A tryptophan, set on a strand near a tyrosine and a second tryptophan, is the most distinctive residue of the site studied here on a cyclophilin TM1367-like domain-containing protein from Alphaproteobacteria.

Target sequence: MQKKIKIEFLNNFIIVELDNTDTAKEIWDACPIKSVTNTWGKEIYFETGIKVVKEKSAKDIINLGEIAFWVEGSSIAIGFGATPISKVDEIRLVTKANIIGKTKSDLSILEVVNSGEIVIVDRIY

Starting antibody Fv: VH: EVQLVQSGAEVKKPGESLKISCKGSGYDVIKSAIGWVRQMPGKGLEWMGMIYFSFSVTYYSEKFKVQVTISADKSISTAYLQWSSLKASDTAMYYCARMLQGKSWYFDYWGQGTLVTVSS VL: DIVMTQTPLSLSVTPGQPASISCRSSQSLLDFKGPSKLHWYLQKPGQSPQLLIYEVSNRASGVPDRFSGSGSGTDFTLKISRVEAEDVGVYYCMQLRNGRATFGQGTKVEIK

Structure prediction before any mutation:
Amino acid sequence: MQKKIKIEFLNNFIIVELDNTDTAKEIWDACPIKSVTNTWGKEIYFETGIKVVKEKSAKDIINLGEIAFWVEGSSIAIGFGATPISKVDEIRLVTKANIIGKTKSDLSILEVVNSGEIVIVDRIY
Amino acid sequence: EVQLVQSGAEVKKPGESLKISCKGSGYDVIKSAIGWVRQMPGKGLEWMGMIYFSFSVTYYSEKFKVQVTISADKSISTAYLQWSSLKASDTAMYYCARMLQGKSWYFDYWGQGTLVTVSS
Amino acid sequence: DIVMTQTPLSLSVTPGQPASISCRSSQSLLDFKGPSKLHWYLQKPGQSPQLLIYEVSNRASGVPDRFSGSGSGTDFTLKISRVEAEDVGVYYCMQLRNGRATFGQGTKVEIK
């Protein structure tokens, strides 16, 4: 059974199909999550309070649509373009991060999400 | 013009309930939060908690988490701070302060304060 | 909650002399992706607090350049290069993290 979450911003949302990883399970179990956004170039991230270890498959260069978990910041991270440390057209995260799932939602809508906005993560059944 | 207008001073007895208000105007209230800050006589500032008007999300200081209720009415751009049973130790000045969504996370405008006096 | 500790708690300064106020956090405020959310407020006698410095070192609108902020990690400093009579009041550092804020105890600045 595919587990899905909704990440809801002020005017927009994305749907994430969760992977079957330990981090993804912790996120599912912690929902609903209410947090406040931060931006870092074309990346949105927010703290969750979730404590996990870095997974063997963690990576710092991701594909568009991959949803990451920044272990050091206990944060869900959504890269949708170049960050301040990106080279060329890559989506480069600050460190290797756990990948928790993927979205097919249009991430260009995240261009208008500002730092300091409420974000809500909840399960979809 | 940005304004935060708080309700007037209160004189109460221990055990009474109280709800004080902070009304924001002159800005996009939905894209904002209101924090409540206590200042006991002759003492410093203490953050009590905060409410974001979007989704009506609240955050509480651990110290005040069970002592007060923070709420909002979006239709009149107003935040509230509420006690179910006041104590003499609740005698203080209470400020509301605004935080706009944007690059940074600080209180840029403050209300005039509401003096609450609780005595038998 | 993160505890913020200010030193000194009181300063008596001759006009025109510098002043320096320290703020220490119980946990690092280091943010690898942006500036620390560490701010300074001034409460003048009989007034509401007002923003002075945001994000460690940025002066709020209308704040004279004699005010400067610095620091990183757990240690932050507010400096007034030349104290003037209008600078009297209580100075507070404040951190905000994960939707939660805490103030330092305050530092009262007086003129000798």

Residues are numbered sequentially along each chain. All structures and binding outcomes are computational predictions, not measurements.

The first candidate, heavy-chain W105Q/Y106T in CDR-H3 with light-chain K33P in CDR-L1, far outperforms the starting design in silico. The glutamine keeps the tryptophan's hydrogen bond to target S115 but leaves V36, while position 106 has no steady contact either way. The proline still lies against target W40, Y45, W70 and V94, without the lysine's salt bridge to E43 or backbone hydrogen bond to W40. Its compact ring plausibly suits this aromatic patch, although no mutation is isolated. Elsewhere, light-chain R97 gains a salt bridge to target E47, and heavy-chain Q101 loses its hydrogen bond to target G116. This becomes the working design.

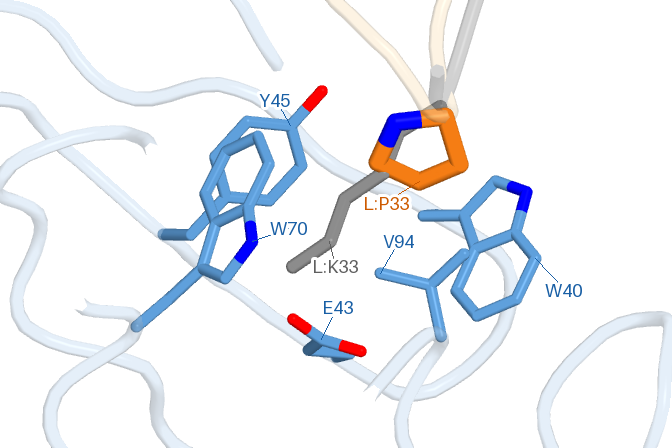
Light-chain K33P, with the old side chain gray, the new one orange, and target W40, E43, Y45, W70 and V94 blue. Only one of the repeated predictions is pictured each time, with dashes for its possible hydrogen bonds; the text counts only contacts that most of the models share.

With heavy-chain Q101N/S104G in CDR-H3, predicted affinity rises. The shorter amide retains target E117 but leaves G116, and position 104 makes no steady contact before or after. The contacts do not explain the gain, though glycine may ease the loop's conformation. Both mutations are kept.

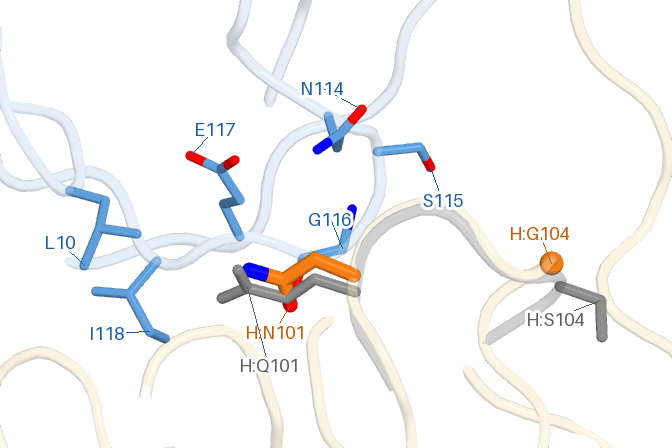
Heavy-chain Q101N/S104G near target S115, G116 and E117.

Heavy-chain N101S/Q105D with light-chain F32Y is a far poorer predicted binder. No reliable pose emerges, so only the old contacts can be read. In the working design, heavy-chain Q105 hydrogen-bonds to target N38, S115 and the T37 backbone, and light-chain F32 rests on target W70 and V94. An aspartate side chain cannot donate hydrogen bonds as glutamine does, which may contribute.

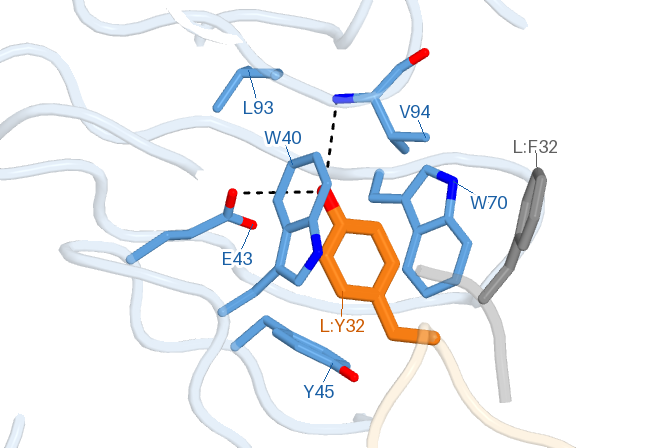
Light-chain F32Y near target W70 and V94.

Predicted affinity falls steeply with heavy-chain V57Y/Q105Y and light-chain P33I. The complex cannot be modelled with confidence. All the replacements are larger, so crowding is conceivable, whether where V57 in CDR-H2 meets target K34 and I118 or at the glutamine and proline sites.

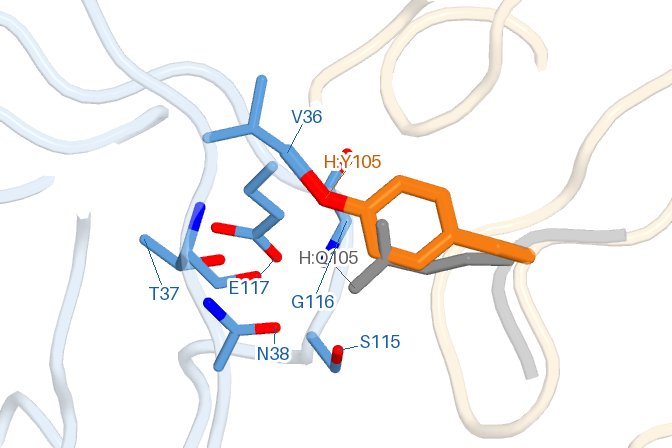
Heavy-chain Q105Y near target T37, N38 and S115.

The candidate carrying heavy-chain Y52M/N101Q and light-chain P33M underperforms severely in silico. Its placement is also uncertain. Flexible methionines replace two rings, that of Y52 in CDR-H2 against target I118 and that of P33 against the aromatic patch, perhaps sacrificing well-defined packing.

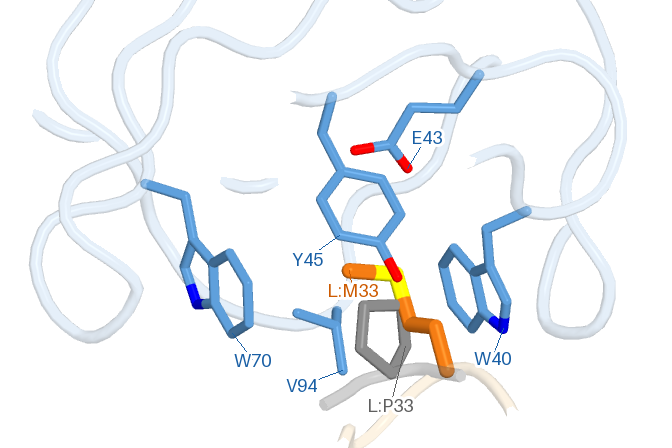
Light-chain P33M near target W40, Y45 and V94.

Heavy-chain N101Q with light-chain F32R/P33F is predicted to be strongly deleterious. The glutamine adds target G116 and the phenylalanine covers the aromatic patch, but the arginine loses target V94. Heavy-chain Q105, though unchanged, forfeits its hydrogen bonds to target T37 and N38, suggesting that bulk in CDR-L1 may disturb the neighbouring loop's fit.

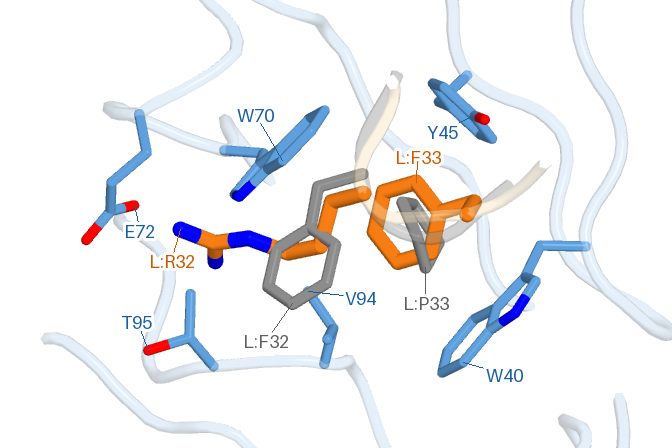
Light-chain F32R/P33F near target W40, Y45, W70 and V94.

Heavy-chain K31A/Y59L/Q105M, which spans all three heavy-chain CDRs, lowers predicted affinity sharply. The alanine only grazes target L10, on which the lysine rested, and the leucine loses the tyrosine's contact with target V36. The methionine lies against target V36, S115 and G116 without the glutamine's hydrogen bonds. Any of these losses could matter.

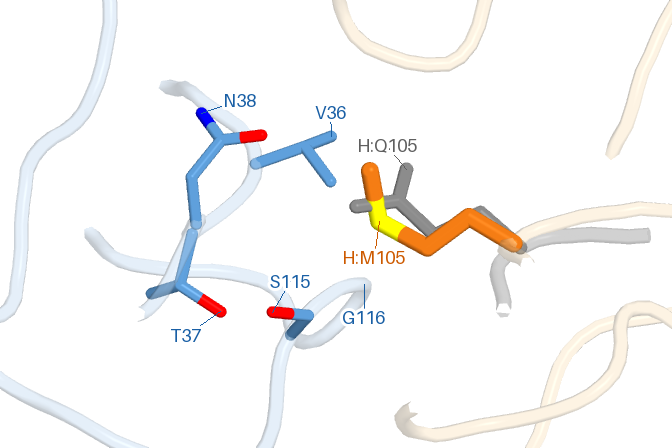
Heavy-chain Q105M near target V36, T37, N38 and S115.

Combining heavy-chain K31M/G102E with light-chain P33I gives a poorer predicted binder. The methionine adds target E117 and the isoleucine adds target W70, but the backbone hydrogen bond from heavy-chain G102 to target S115 disappears. Glycine may allow a close approach by CDR-H3 for which extra packing does not compensate.

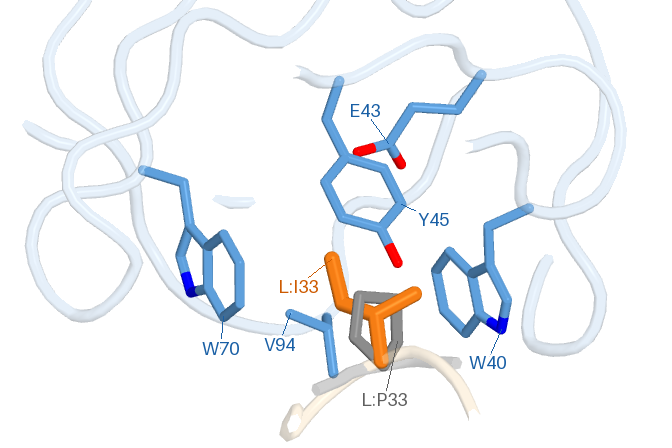
Light-chain P33I near target W40, Y45, W70 and V94.

Light-chain P33V/K37E, confined to CDR-L1, greatly underperforms the working design in silico. No dependable pose is obtained. The lysine hydrogen-bonds to target N38, and glutamate both removes that donor and reverses the charge, although its effect cannot be separated from the loss of proline.

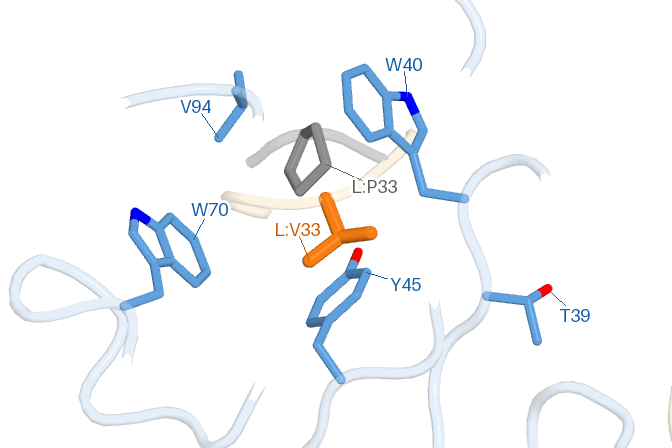
Light-chain P33V, laid onto the earlier design's pose, near target W40, Y45 and V94.

For heavy-chain V57L with light-chain D31T/K37G, predicted affinity drops by a wide margin. The leucine preserves the contacts with target K34 and I118, and light-chain position 31 remains peripheral. The clearest loss, and a plausible cause, is the lysine's hydrogen bond to target N38. Light-chain R97 also ceases to lie against target E47.

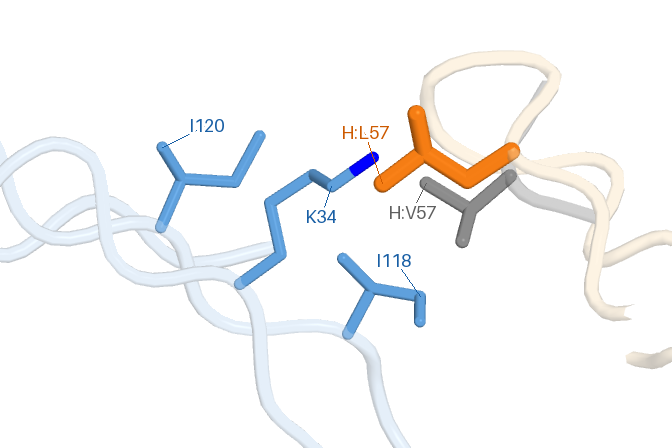
Heavy-chain V57L near target K34, I118 and I120.

Heavy-chain N101H with light-chain G34F/N98F is a much poorer predicted binder. The histidine gains a hydrogen bond to the target G116 backbone. However, light-chain position 34 loses its backbone hydrogen bond to target Y45, and position 98, in CDR-L3, loses those to target S35 and V36. The phenylalanines instead touch the aromatic patch and target E47, apparently an unfavorable exchange.

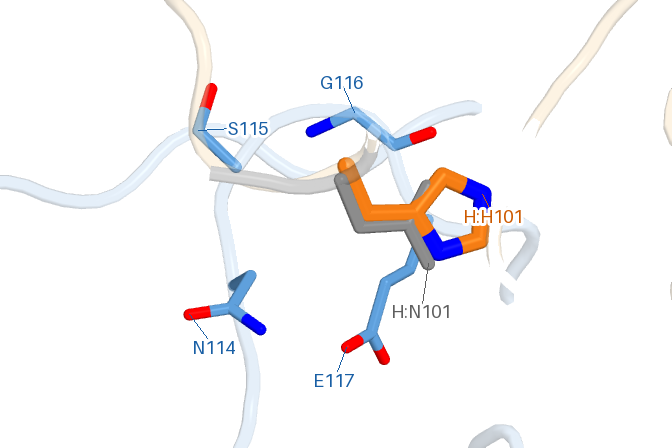
Heavy-chain N101H near target G116 and E117.

Heavy-chain A33S/N101Q with light-chain S36T is predicted to be beneficial. The longer amide keeps target E117 and reaches N114 with a hydrogen bond. The other two positions, in CDR-H1 and CDR-L1, have no steady target contact but may adjust their loops: heavy-chain I30 and Y52 now meet target L10 and V36, respectively, and the light-chain P33 backbone hydrogen-bonds to target W40. Since N101Q also appears in poorer candidates, credit belongs to the combination, which becomes the working design.

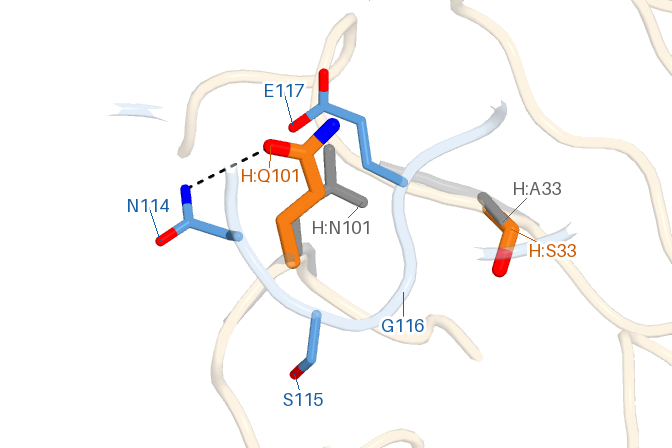
Heavy-chain A33S/N101Q, shown with target N114 and E117.

Heavy-chain V57E/Q101N with light-chain D31T underperforms heavily in silico. The glutamate forms a salt bridge with target K34, and the threonine preserves a backbone hydrogen bond to target Y45, but the asparagine no longer reaches target N114. Asparagine served in an earlier working design, so placing a charge against hydrophobic target I118 may also be costly.

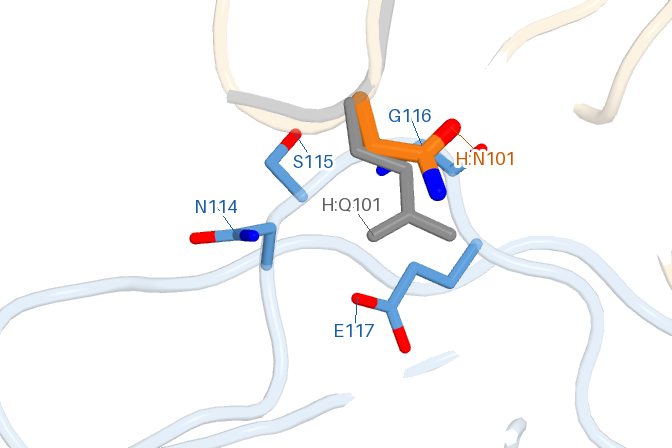
Heavy-chain Q101N near target N114 and E117.

With heavy-chain Q101L and light-chain F32R/P33Y, predicted affinity falls greatly. The leucine touches target N114 but cannot hydrogen-bond to it. The arginine adds target W70, whereas the tyrosine loses the proline's contacts with target Y45 and W70 and its backbone hydrogen bond to W40, consistent with a poorer fit for the larger ring.

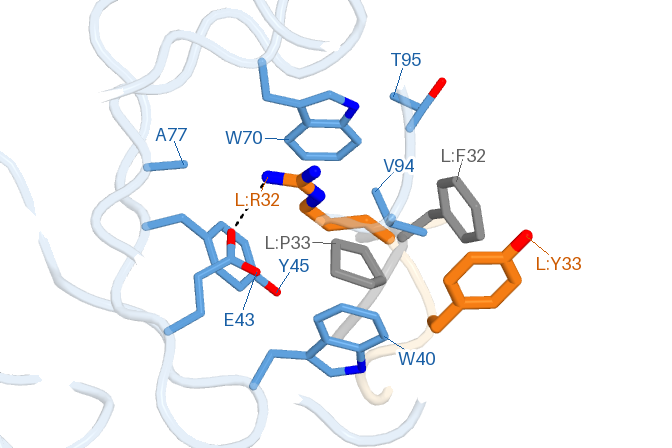
Light-chain F32R/P33Y near target W40, Y45, W70 and V94.

The best design overall carries heavy-chain A33S/S104G/W105Q/Y106T and light-chain K33P/S36T, with heavy-chain Q101 restored. It is a far better predicted binder than the start, and its interface is modelled with confidence.

Final sequence: VH: EVQLVQSGAEVKKPGESLKISCKGSGYDVIKSSIGWVRQMPGKGLEWMGMIYFSFSVTYYSEKFKVQVTISADKSISTAYLQWSSLKASDTAMYYCARMLQGKGQTFDYWGQGTLVTVSS VL: DIVMTQTPLSLSVTPGQPASISCRSSQSLLDFPGPTKLHWYLQKPGQSPQLLIYEVSNRASGVPDRFSGSGSGTDFTLKISRVEAEDVGVYYCMQLRNGRATFGQGTKVEIK

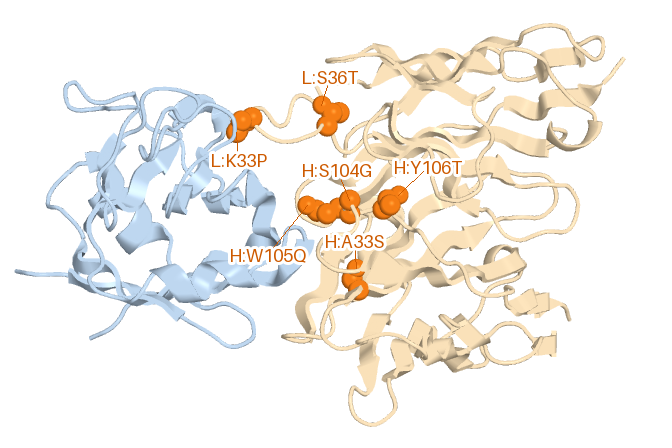
The final complex, with the target pale blue, the binder pale orange and side chains that differ from the start as orange spheres.

The predictions favor a compact proline at light-chain 33 against target W40, Y45, W70 and V94, flanked by light-chain F32 and G34. Along the target strand from S35 to N38 they favor hydrogen-bonding side chains, namely heavy-chain Q105 and light-chain K37 and N98, with light-chain R97 pairing with nearby target E47. Heavy-chain Q101 and G102 supply an amide and a closely approaching backbone to target N114 and S115. Heavy-chain I30, K31, Y52, F55, V57 and Y59 provide aliphatic and aromatic surface for target L10, V36, I118 and I120.

Because the mutations come in groups, these preferences remain inferences. The predictions argue against enlarging light-chain P33 or either contacting glycine, introducing charge at heavy-chain 57 or light-chain 32, and trading hydrogen-bonding side chains for hydrophobic bulk.